# Fitting a nanobody to the phosphocarrier protein HPr

An aspartate sits on a loop of HPr, the phosphocarrier protein of the bacterial sugar phosphotransferase system, beside strands that mix small hydrophobic side chains with more acids. This surface is the nanobody's target. All the structures and binding outcomes here are computed predictions, and none comes from an experiment.

Target sequence: MGVGSVERAITVAATAGLHARPAAEFVRLASAHPGAVEVRAEGRPPVDGASILGLMTLDVDRGETIVVAVDGPEAEALLDRLEAILDPG

Starting nanobody: QVQLVESGGGLVQAGDSLRLSCAASGLISSIQAMGWFRQAPGREREFVASIFSSGRTRYGTDSVKGRFAISRDNAKNTMYLQMNSLKPEDTAVYYCAASRRIVGFYRADYWGQGTQVTVSS

In silico complex, binder last:
Amino acid sequence: MGVGSVERAITVAATAGLHARPAAEFVRLASAHPGAVEVRAEGRPPVDGASILGLMTLDVDRGETIVVAVDGPEAEALLDRLEAILDPG
Amino acid sequence: QVQLVESGGGLVQAGDSLRLSCAASGLISSIQAMGWFRQAPGREREFVASIFSSGRTRYGTDSVKGRFAISRDNAKNTMYLQMNSLKPEDTAVYYCAASRRIVGFYRADYWGQGTQVTVSS
């Protein structure tokens, strides 16, 4: 098994931030992933991206930059999908 | 400094169950993930299961998922691995591990000394 992990700093552009529907969709994708998903915000401990309670603890609003880290198979593809939730463009 | 001590290993027959324990002590407040790895002779160490501080669990392969269950007793600072329907290929030294990070658990910060599990056919 590869130990490859990827991470990306993402400025949250979704209107609702990482709350409500964006948070639920993020958790759904992260929960289905065979690897780990970790979300970090400046000055706070990392949280499990597959935990709705964890994401609520971060309380990430529109305009904030977070780091999303993913490991396991197809981690880069998952990270692209997670970024699309945070920055729907 | 975190210390991890495994117990519960032994010699069993295929189809049997075993429960491994891992007692943690020291600066355990910084731990975000704990779990189990195993290593058979001549093979690389293999991820078995982990449990995050959130309570979420993860398993290494489909053959382990459904047969093994990881859990944690926070009052005793002890993590468990319930292993059911054991097979000869589960024979290995099982290591308890702990990490300050959720991602990259394969490079855990702290390791126990290991406990031997042997499954005869």

Numbering is sequential along each chain and follows no antibody scheme. The aspartate is HPr Asp48, which the nanobody's CDR2 meets with Ser54 and Arg56. In CDR3, Ile102 and Val103 make backbone hydrogen bonds to HPr Glu38, while Arg101 forms a salt bridge with it. Each candidate carries mutations in the nanobody and is compared with the parent, the best design so far.

## 1. Val103 to Asp, Gly104 to His, Tyr106 to Asn

In CDR3, Val103 lies against HPr Ala36, Val37, Glu38, Ala69 and Asp71, the Gly104 backbone bonds to Asp71, and Tyr106 grazes Met1. Replacing all three is predicted to destabilize the complex. No reliable binding mode emerges. An aspartate in a partly hydrophobic patch flanked by acids is a plausible cause, though its effect is not isolated.

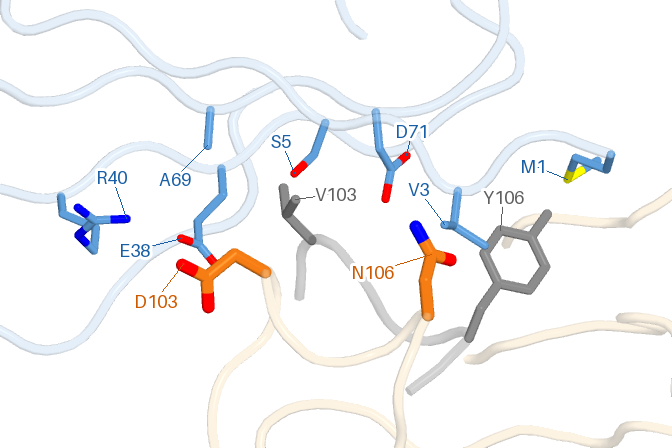
Val103 to Asp and Tyr106 to Asn, laid onto the parent's pose near HPr Met1, Glu38 and Asp71, with old side chains gray, new ones orange and target residues blue. In every panel, a dashed line is a polar contact in that particular model; the text counts only contacts that most of the models share.

## 2. Gly104 to Asn

Gly104 holds HPr Asp71 through its backbone alone. Asparagine here is expected to enhance affinity greatly, and this candidate becomes the parent. The backbone bond survives, while Asn104 rests against HPr Gly4 and Ser5 and hydrogen-bonds to the serine's side chain and backbone. This foothold near the target's N-terminus apparently outweighs the loss of Arg58's bond to HPr Pro34 and Val103's contact with HPr Val37.

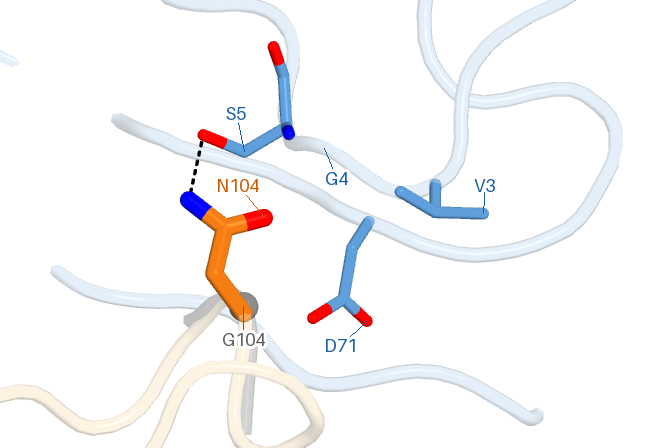
Gly104 to Asn, with HPr Gly4, Ser5 and Asp71.

## 3. Ser29 to Phe, Phe52 to Tyr, Asn104 to Ser

Ser29 in CDR1 has no lasting contact, Phe52 in CDR2 skims HPr Ala36 and Asp48, and Asn104 engages Gly4, Ser5 and Asp71. Together the mutations are expected to reduce affinity. Phe29 and Tyr52 gain nothing, Ser104 keeps only the backbone bond, and Ser54 stops packing against HPr Asp48. Serine may be too short to reach HPr Ser5, although the other mutations could contribute.

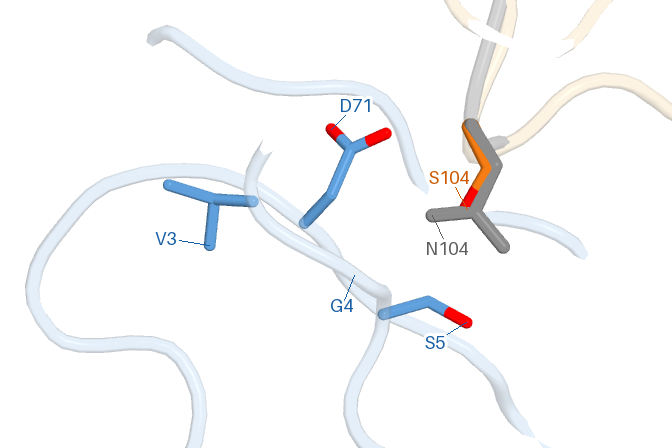
Asn104 to Ser, with HPr Gly4, Ser5 and Asp71.

## 4. Arg56 to Lys

Arg56 forms a salt bridge with HPr Asp48 and leans on Ala50. The swap to lysine is predicted to destabilize the complex severely, leaving no dependable pose. Positive charge alone is evidently insufficient, perhaps because lysine's amine cannot reproduce the hydrogen-bonding geometry of a flat guanidinium group.

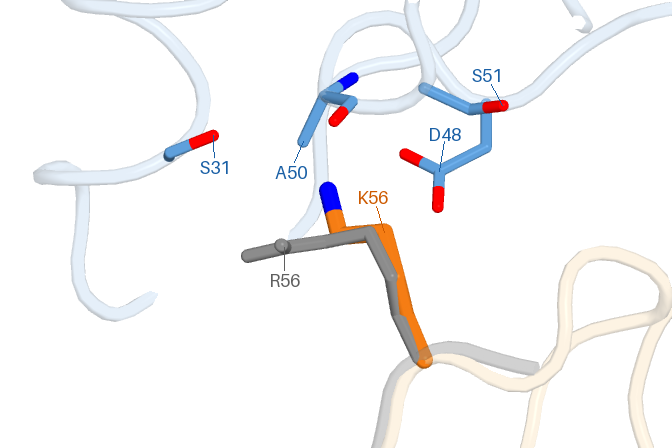
Arg56 to Lys, laid onto the parent's pose beside HPr Asp48 and Ala50.

## 5. Arg56 to Val, Arg58 to Trp, Arg101 to Ile

Arg56 pairs with HPr Asp48, Arg58 brushes Pro34 and Gly35, and Arg101 bridges Glu7 and Glu38. Making all three hydrophobic is expected to reduce affinity sharply. The candidate has no convincing placement on HPr. It probably strands the target's carboxylates without partners, but no single mutation can be blamed.

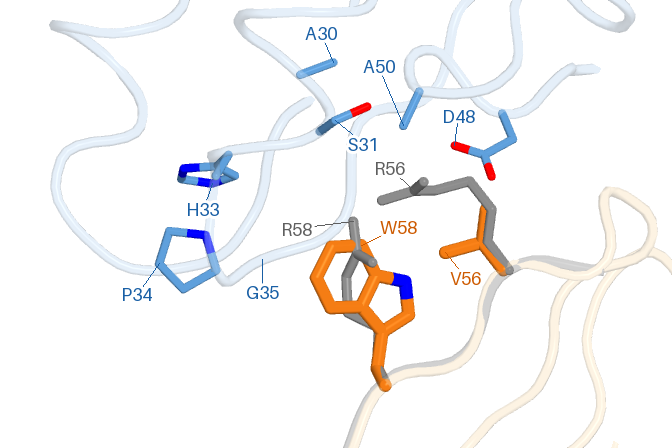
Arg56 to Val and Arg58 to Trp, laid onto the parent's pose near HPr Pro34, Gly35 and Asp48.

## 6. Arg58 to Lys

Arg58, in CDR2, makes only glancing contact with HPr Pro34 and Gly35. With lysine, predicted affinity is essentially unchanged, and the parent stays. Lys58 hydrogen-bonds to the backbone of both residues, but such bonds may gain little over those the same groups make with water.

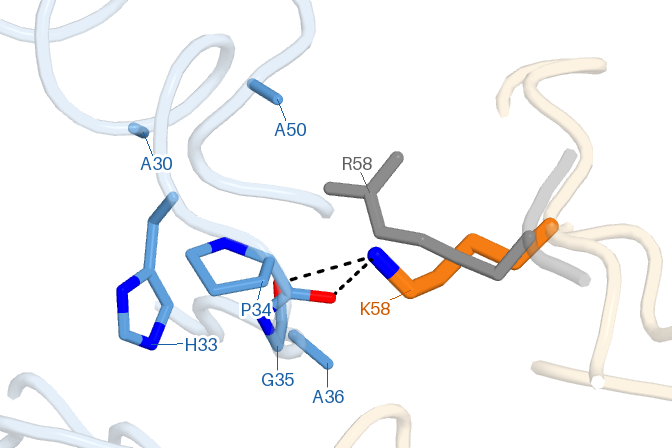
Arg58 to Lys, with HPr Pro34 and Gly35.

## 7. Ala33 to Thr, Arg56 to Asn, Arg100 to Glu

Ala33 in CDR1 has no persistent contact, Arg56 meets HPr Asp48 and Ala50, and Arg100 in CDR3 just reaches Pro46. The combination is predicted to stabilize the complex, and all three mutations carry forward.

Asn56 trades the salt bridge for hydrogen bonds to HPr Asp48 and the Ala50 backbone. Thr33 and Glu100 add no contacts, and Asn104 loses its packing against HPr Gly4 and Ser5. A compact amide may suit the aspartate's loop, but this candidate cannot separate that from changes in overall charge or loop shape.

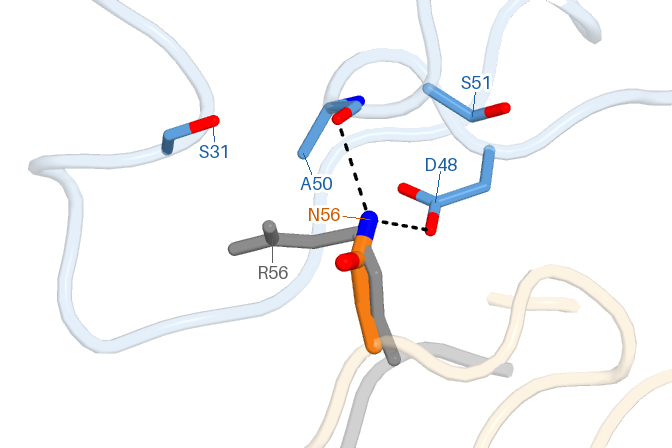
Arg56 to Asn, with HPr Asp48 and Ala50.

## 8. Phe52 to Trp

In the new parent, Phe52 rests on HPr Ala36. Enlarging the ring is expected to reduce affinity. Trp52 touches both Ala36 and Asp48, and Asn104 regains its packing, but Arg58 comes away from HPr Gly35 and Tyr106 from HPr Gly2. The indole may shift how the nanobody sits.

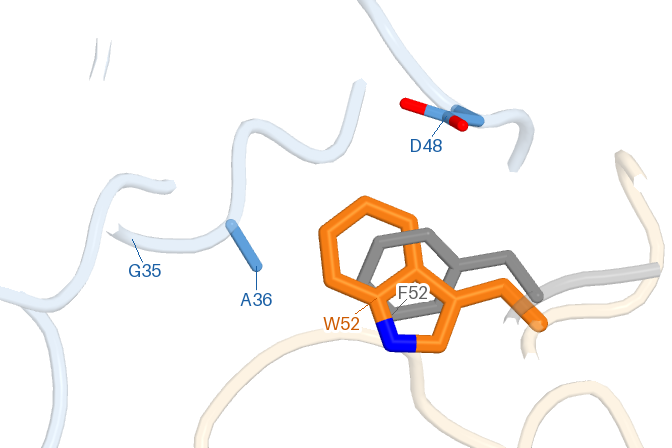
Phe52 to Trp, with HPr Gly35, Ala36 and Asp48.

## 9. Val103 to Tyr

Val103 nestles among HPr Ser5, Ala36, Glu38, Ala69 and Asp71. Tyrosine is predicted to destabilize the complex markedly. It gains a hydrogen bond to HPr Glu7 but leaves Ala36, while Asn104 loses its bonds to HPr Ser5 and Tyr106 its contact with Gly2. The ring is probably too large to fit without displacing its neighbors.

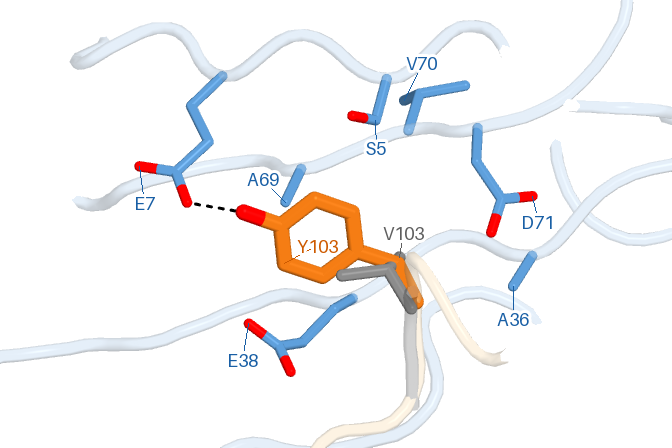
Val103 to Tyr, with HPr Ser5, Glu7, Glu38 and Ala69.

## 10. Phe52 to Ile

Here the ring lying on HPr Ala36 gives way to a branched aliphatic side chain. The mutation is expected to reduce affinity. Ile52 contacts HPr Asp48 instead of Ala36, and Asn104 again recovers its packing. As with tryptophan, bringing nonpolar bulk against the carboxylate may carry a cost.

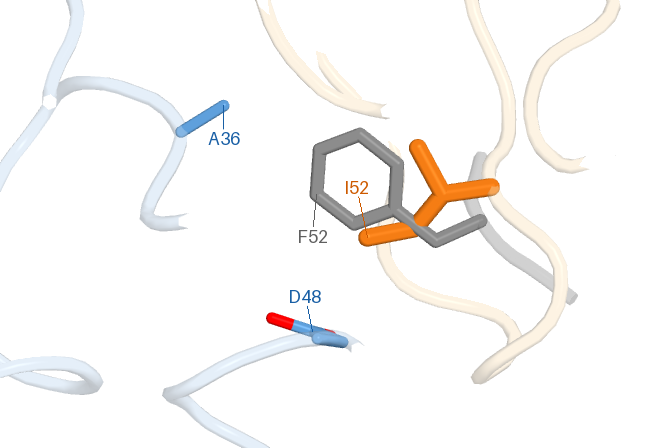
Phe52 to Ile, with HPr Ala36 and Asp48.

## 11. Ser54 to Lys

Ser54 sits snugly against HPr Asp48 and hydrogen-bonds to it. Lysine is predicted to destabilize the complex drastically, and no trustworthy pose remains. Although the charges are complementary, a long side chain probably cannot place its amine where the short serine holds its hydroxyl.

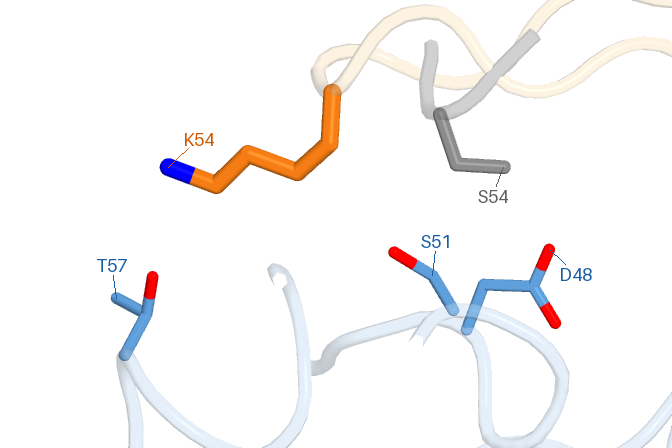
Ser54 to Lys, with HPr Asp48, Ser51 and Thr57.

## 12. Tyr106 to Glu

Tyr106 lies against Gly2 at HPr's N-terminus. Glutamate is expected to enhance affinity, making this candidate the parent. Glu106 has no stable contact with the target, so the contacts do not explain the gain. An indirect effect on CDR3 conformation is one possibility.

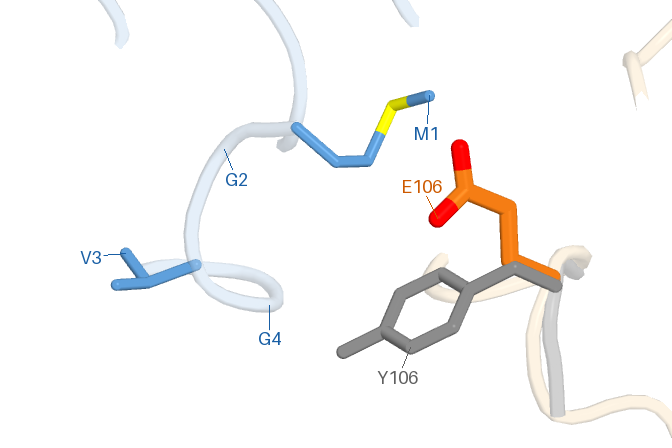
Tyr106 to Glu, with HPr Met1 through Gly4.

## 13. Ser54 to Asn

The hydroxyl that bonds to HPr Asp48 is exchanged for a larger amide. A steep reduction in affinity is expected. Asn54 only grazes HPr Asp48 and Ser51, Asn56 loses its bond to the target's Ala50 backbone, and Val103 loses its backbone bond to HPr Glu38. A poor fit in CDR2 seems to spread to CDR3.

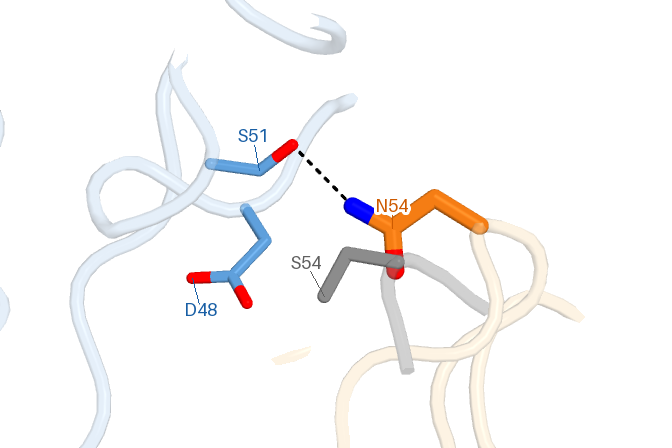
Ser54 to Asn, with HPr Asp48 and Ser51.

## 14. Arg58 to Tyr

In this parent, Arg58 leans on HPr Gly35. Tyrosine is predicted to destabilize the complex strongly. It keeps that contact and adds a hydrogen bond to the glycine's backbone, while Val103 slips off HPr Val70. These small changes hardly explain so large a penalty. Since lysine is tolerated in an earlier parent, flexibility or positive charge may matter.

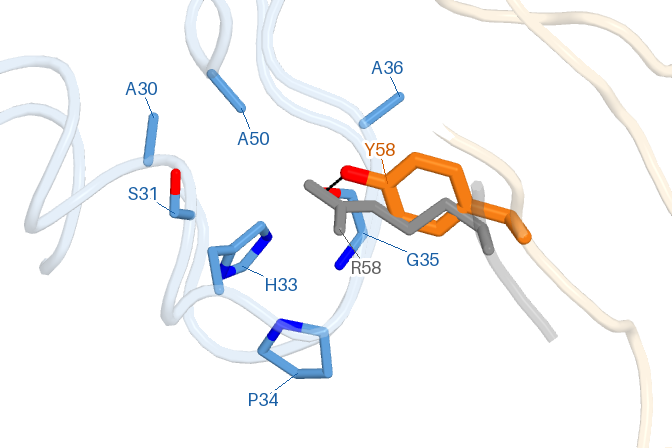
Arg58 to Tyr, with HPr Pro34, Gly35 and Ala36.

## 15. Ser54 to Asn, Asn56 to Arg, Glu100 to Thr

Ser54 and Asn56 both bond to HPr Asp48, Asn56 also holds the Ala50 backbone, and Glu100 brushes Pro46. This set is expected to reduce affinity greatly. Asn54 does bond to Asp48 here, Arg56 restores the salt bridge, and Thr100 remains peripheral, but Val103 again loses its backbone bond to HPr Glu38. Asn54 is the likeliest cause, given its effect alone.

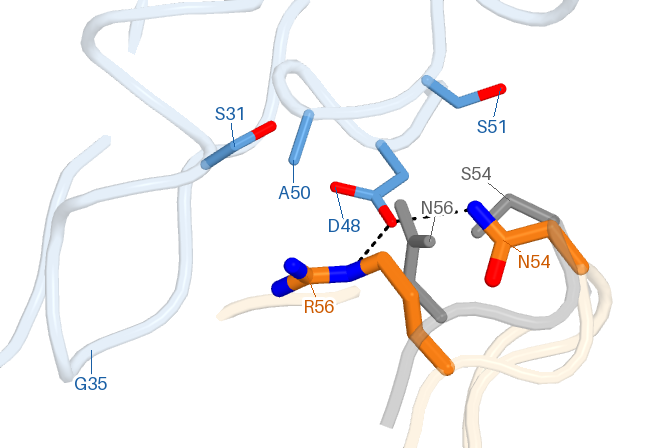
Ser54 to Asn and Asn56 to Arg, with HPr Asp48, Ala50 and Ser51.

## 16. Ser54 to Ala

Alanine removes just the hydroxyl with which Ser54 engages HPr Asp48. The prediction is a much less stable complex. Ala54 makes only faint contact with HPr Ser51, and Val103's backbone bond to HPr Glu38 disappears. Crowding cannot be responsible here, which suggests that the hydroxyl itself helps align the interface.

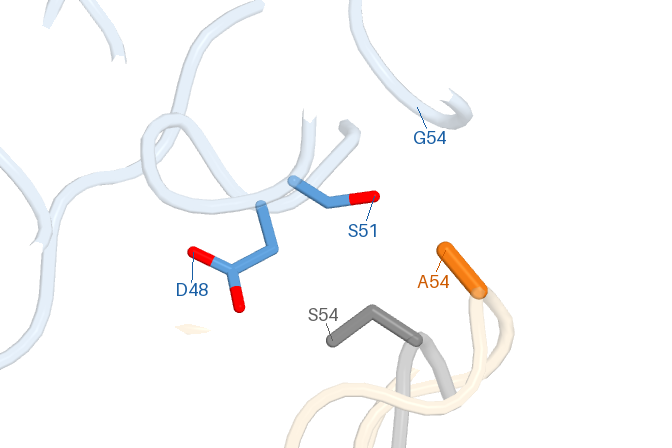
Ser54 to Ala, with HPr Asp48 and Ser51.

## 17. Ser54 to Leu

The same serine, bonded to HPr Asp48, now becomes a larger hydrophobic residue. This is expected to reduce affinity, though less than alanine does. Leu54 leaves Asp48 and settles against HPr Leu53, a nonpolar contact that may partly repay the missing hydrogen bond.

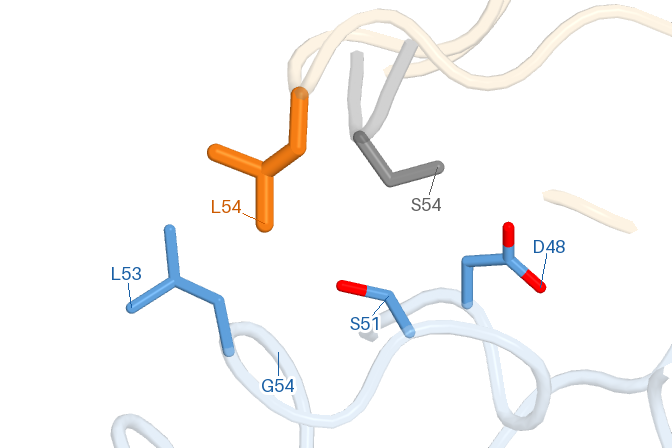
Ser54 to Leu, with HPr Asp48 and Leu53.

## 18. Asn56 to Arg

Asn56 hydrogen-bonds to HPr Asp48 and the Ala50 backbone. Restoring arginine alone is predicted to destabilize the complex. The salt bridge and the packing against Ala50 return, but the backbone bond goes. This isolates an advantage for asparagine, plausibly because its short, flat amide reaches both partners with less flexibility to surrender.

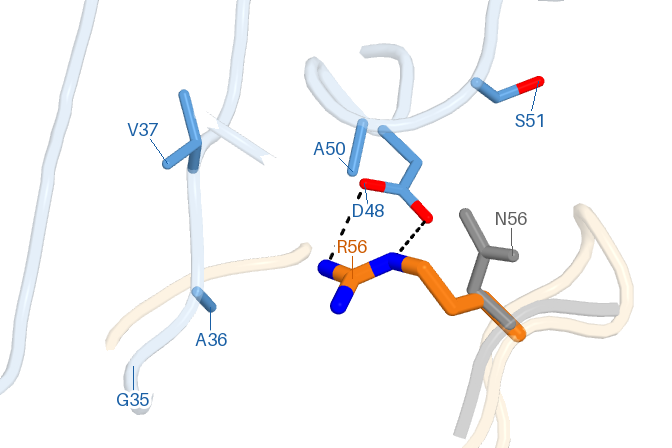
Asn56 to Arg, with HPr Asp48 and Ala50.

## The final design and what HPr favors

Candidate 12 is the best overall: QVQLVESGGGLVQAGDSLRLSCAASGLISSIQTMGWFRQAPGREREFVASIFSSGNTRYGTDSVKGRFAISRDNAKNTMYLQMNSLKPEDTAVYYCAASERIVNFERADYWGQGTQVTVSS

It carries Ala33 to Thr, Arg56 to Asn, Arg100 to Glu, Gly104 to Asn and Tyr106 to Glu. Its interface is confidently modelled, and its expected affinity is far above that of the starting nanobody.

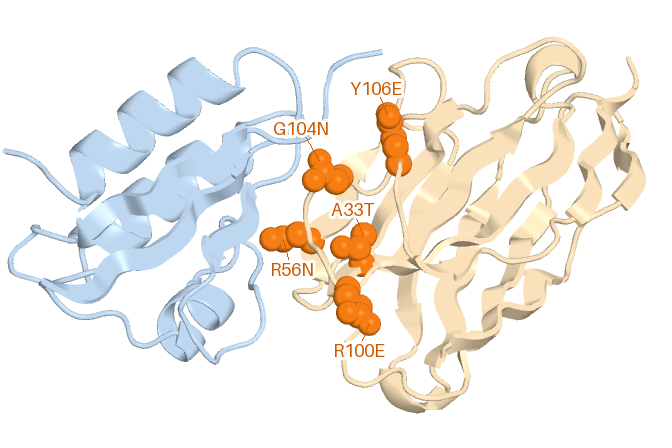
The final complex, with HPr pale blue, the nanobody pale orange and the side chains that differ from the start as orange spheres.

The predictions favor short, well-placed hydrogen-bonding side chains. Nanobody Ser54 and Asn56 suit HPr Asp48, and Asn104 reaches HPr Ser5 while its backbone holds Asp71. Along the target's strands, Ile102 and Val103 combine hydrophobic packing with backbone bonds to HPr Glu38, and Arg101 pairs with HPr Glu7 and Glu38, although Ile102 is never varied and Arg101 never alone.

Elsewhere on the nanobody, the predictions favor phenylalanine at 52, arginine or lysine at 58, and glutamate over tyrosine at 106, while the roles of Thr33 and Glu100 remain unresolved. They argue against replacing Ser54, putting tyrosine at 58 or 103, and choosing lysine at 54 or 56 simply because an acid is nearby. Around this aspartate, the predictions favor hydrogen-bond geometry over opposite charge.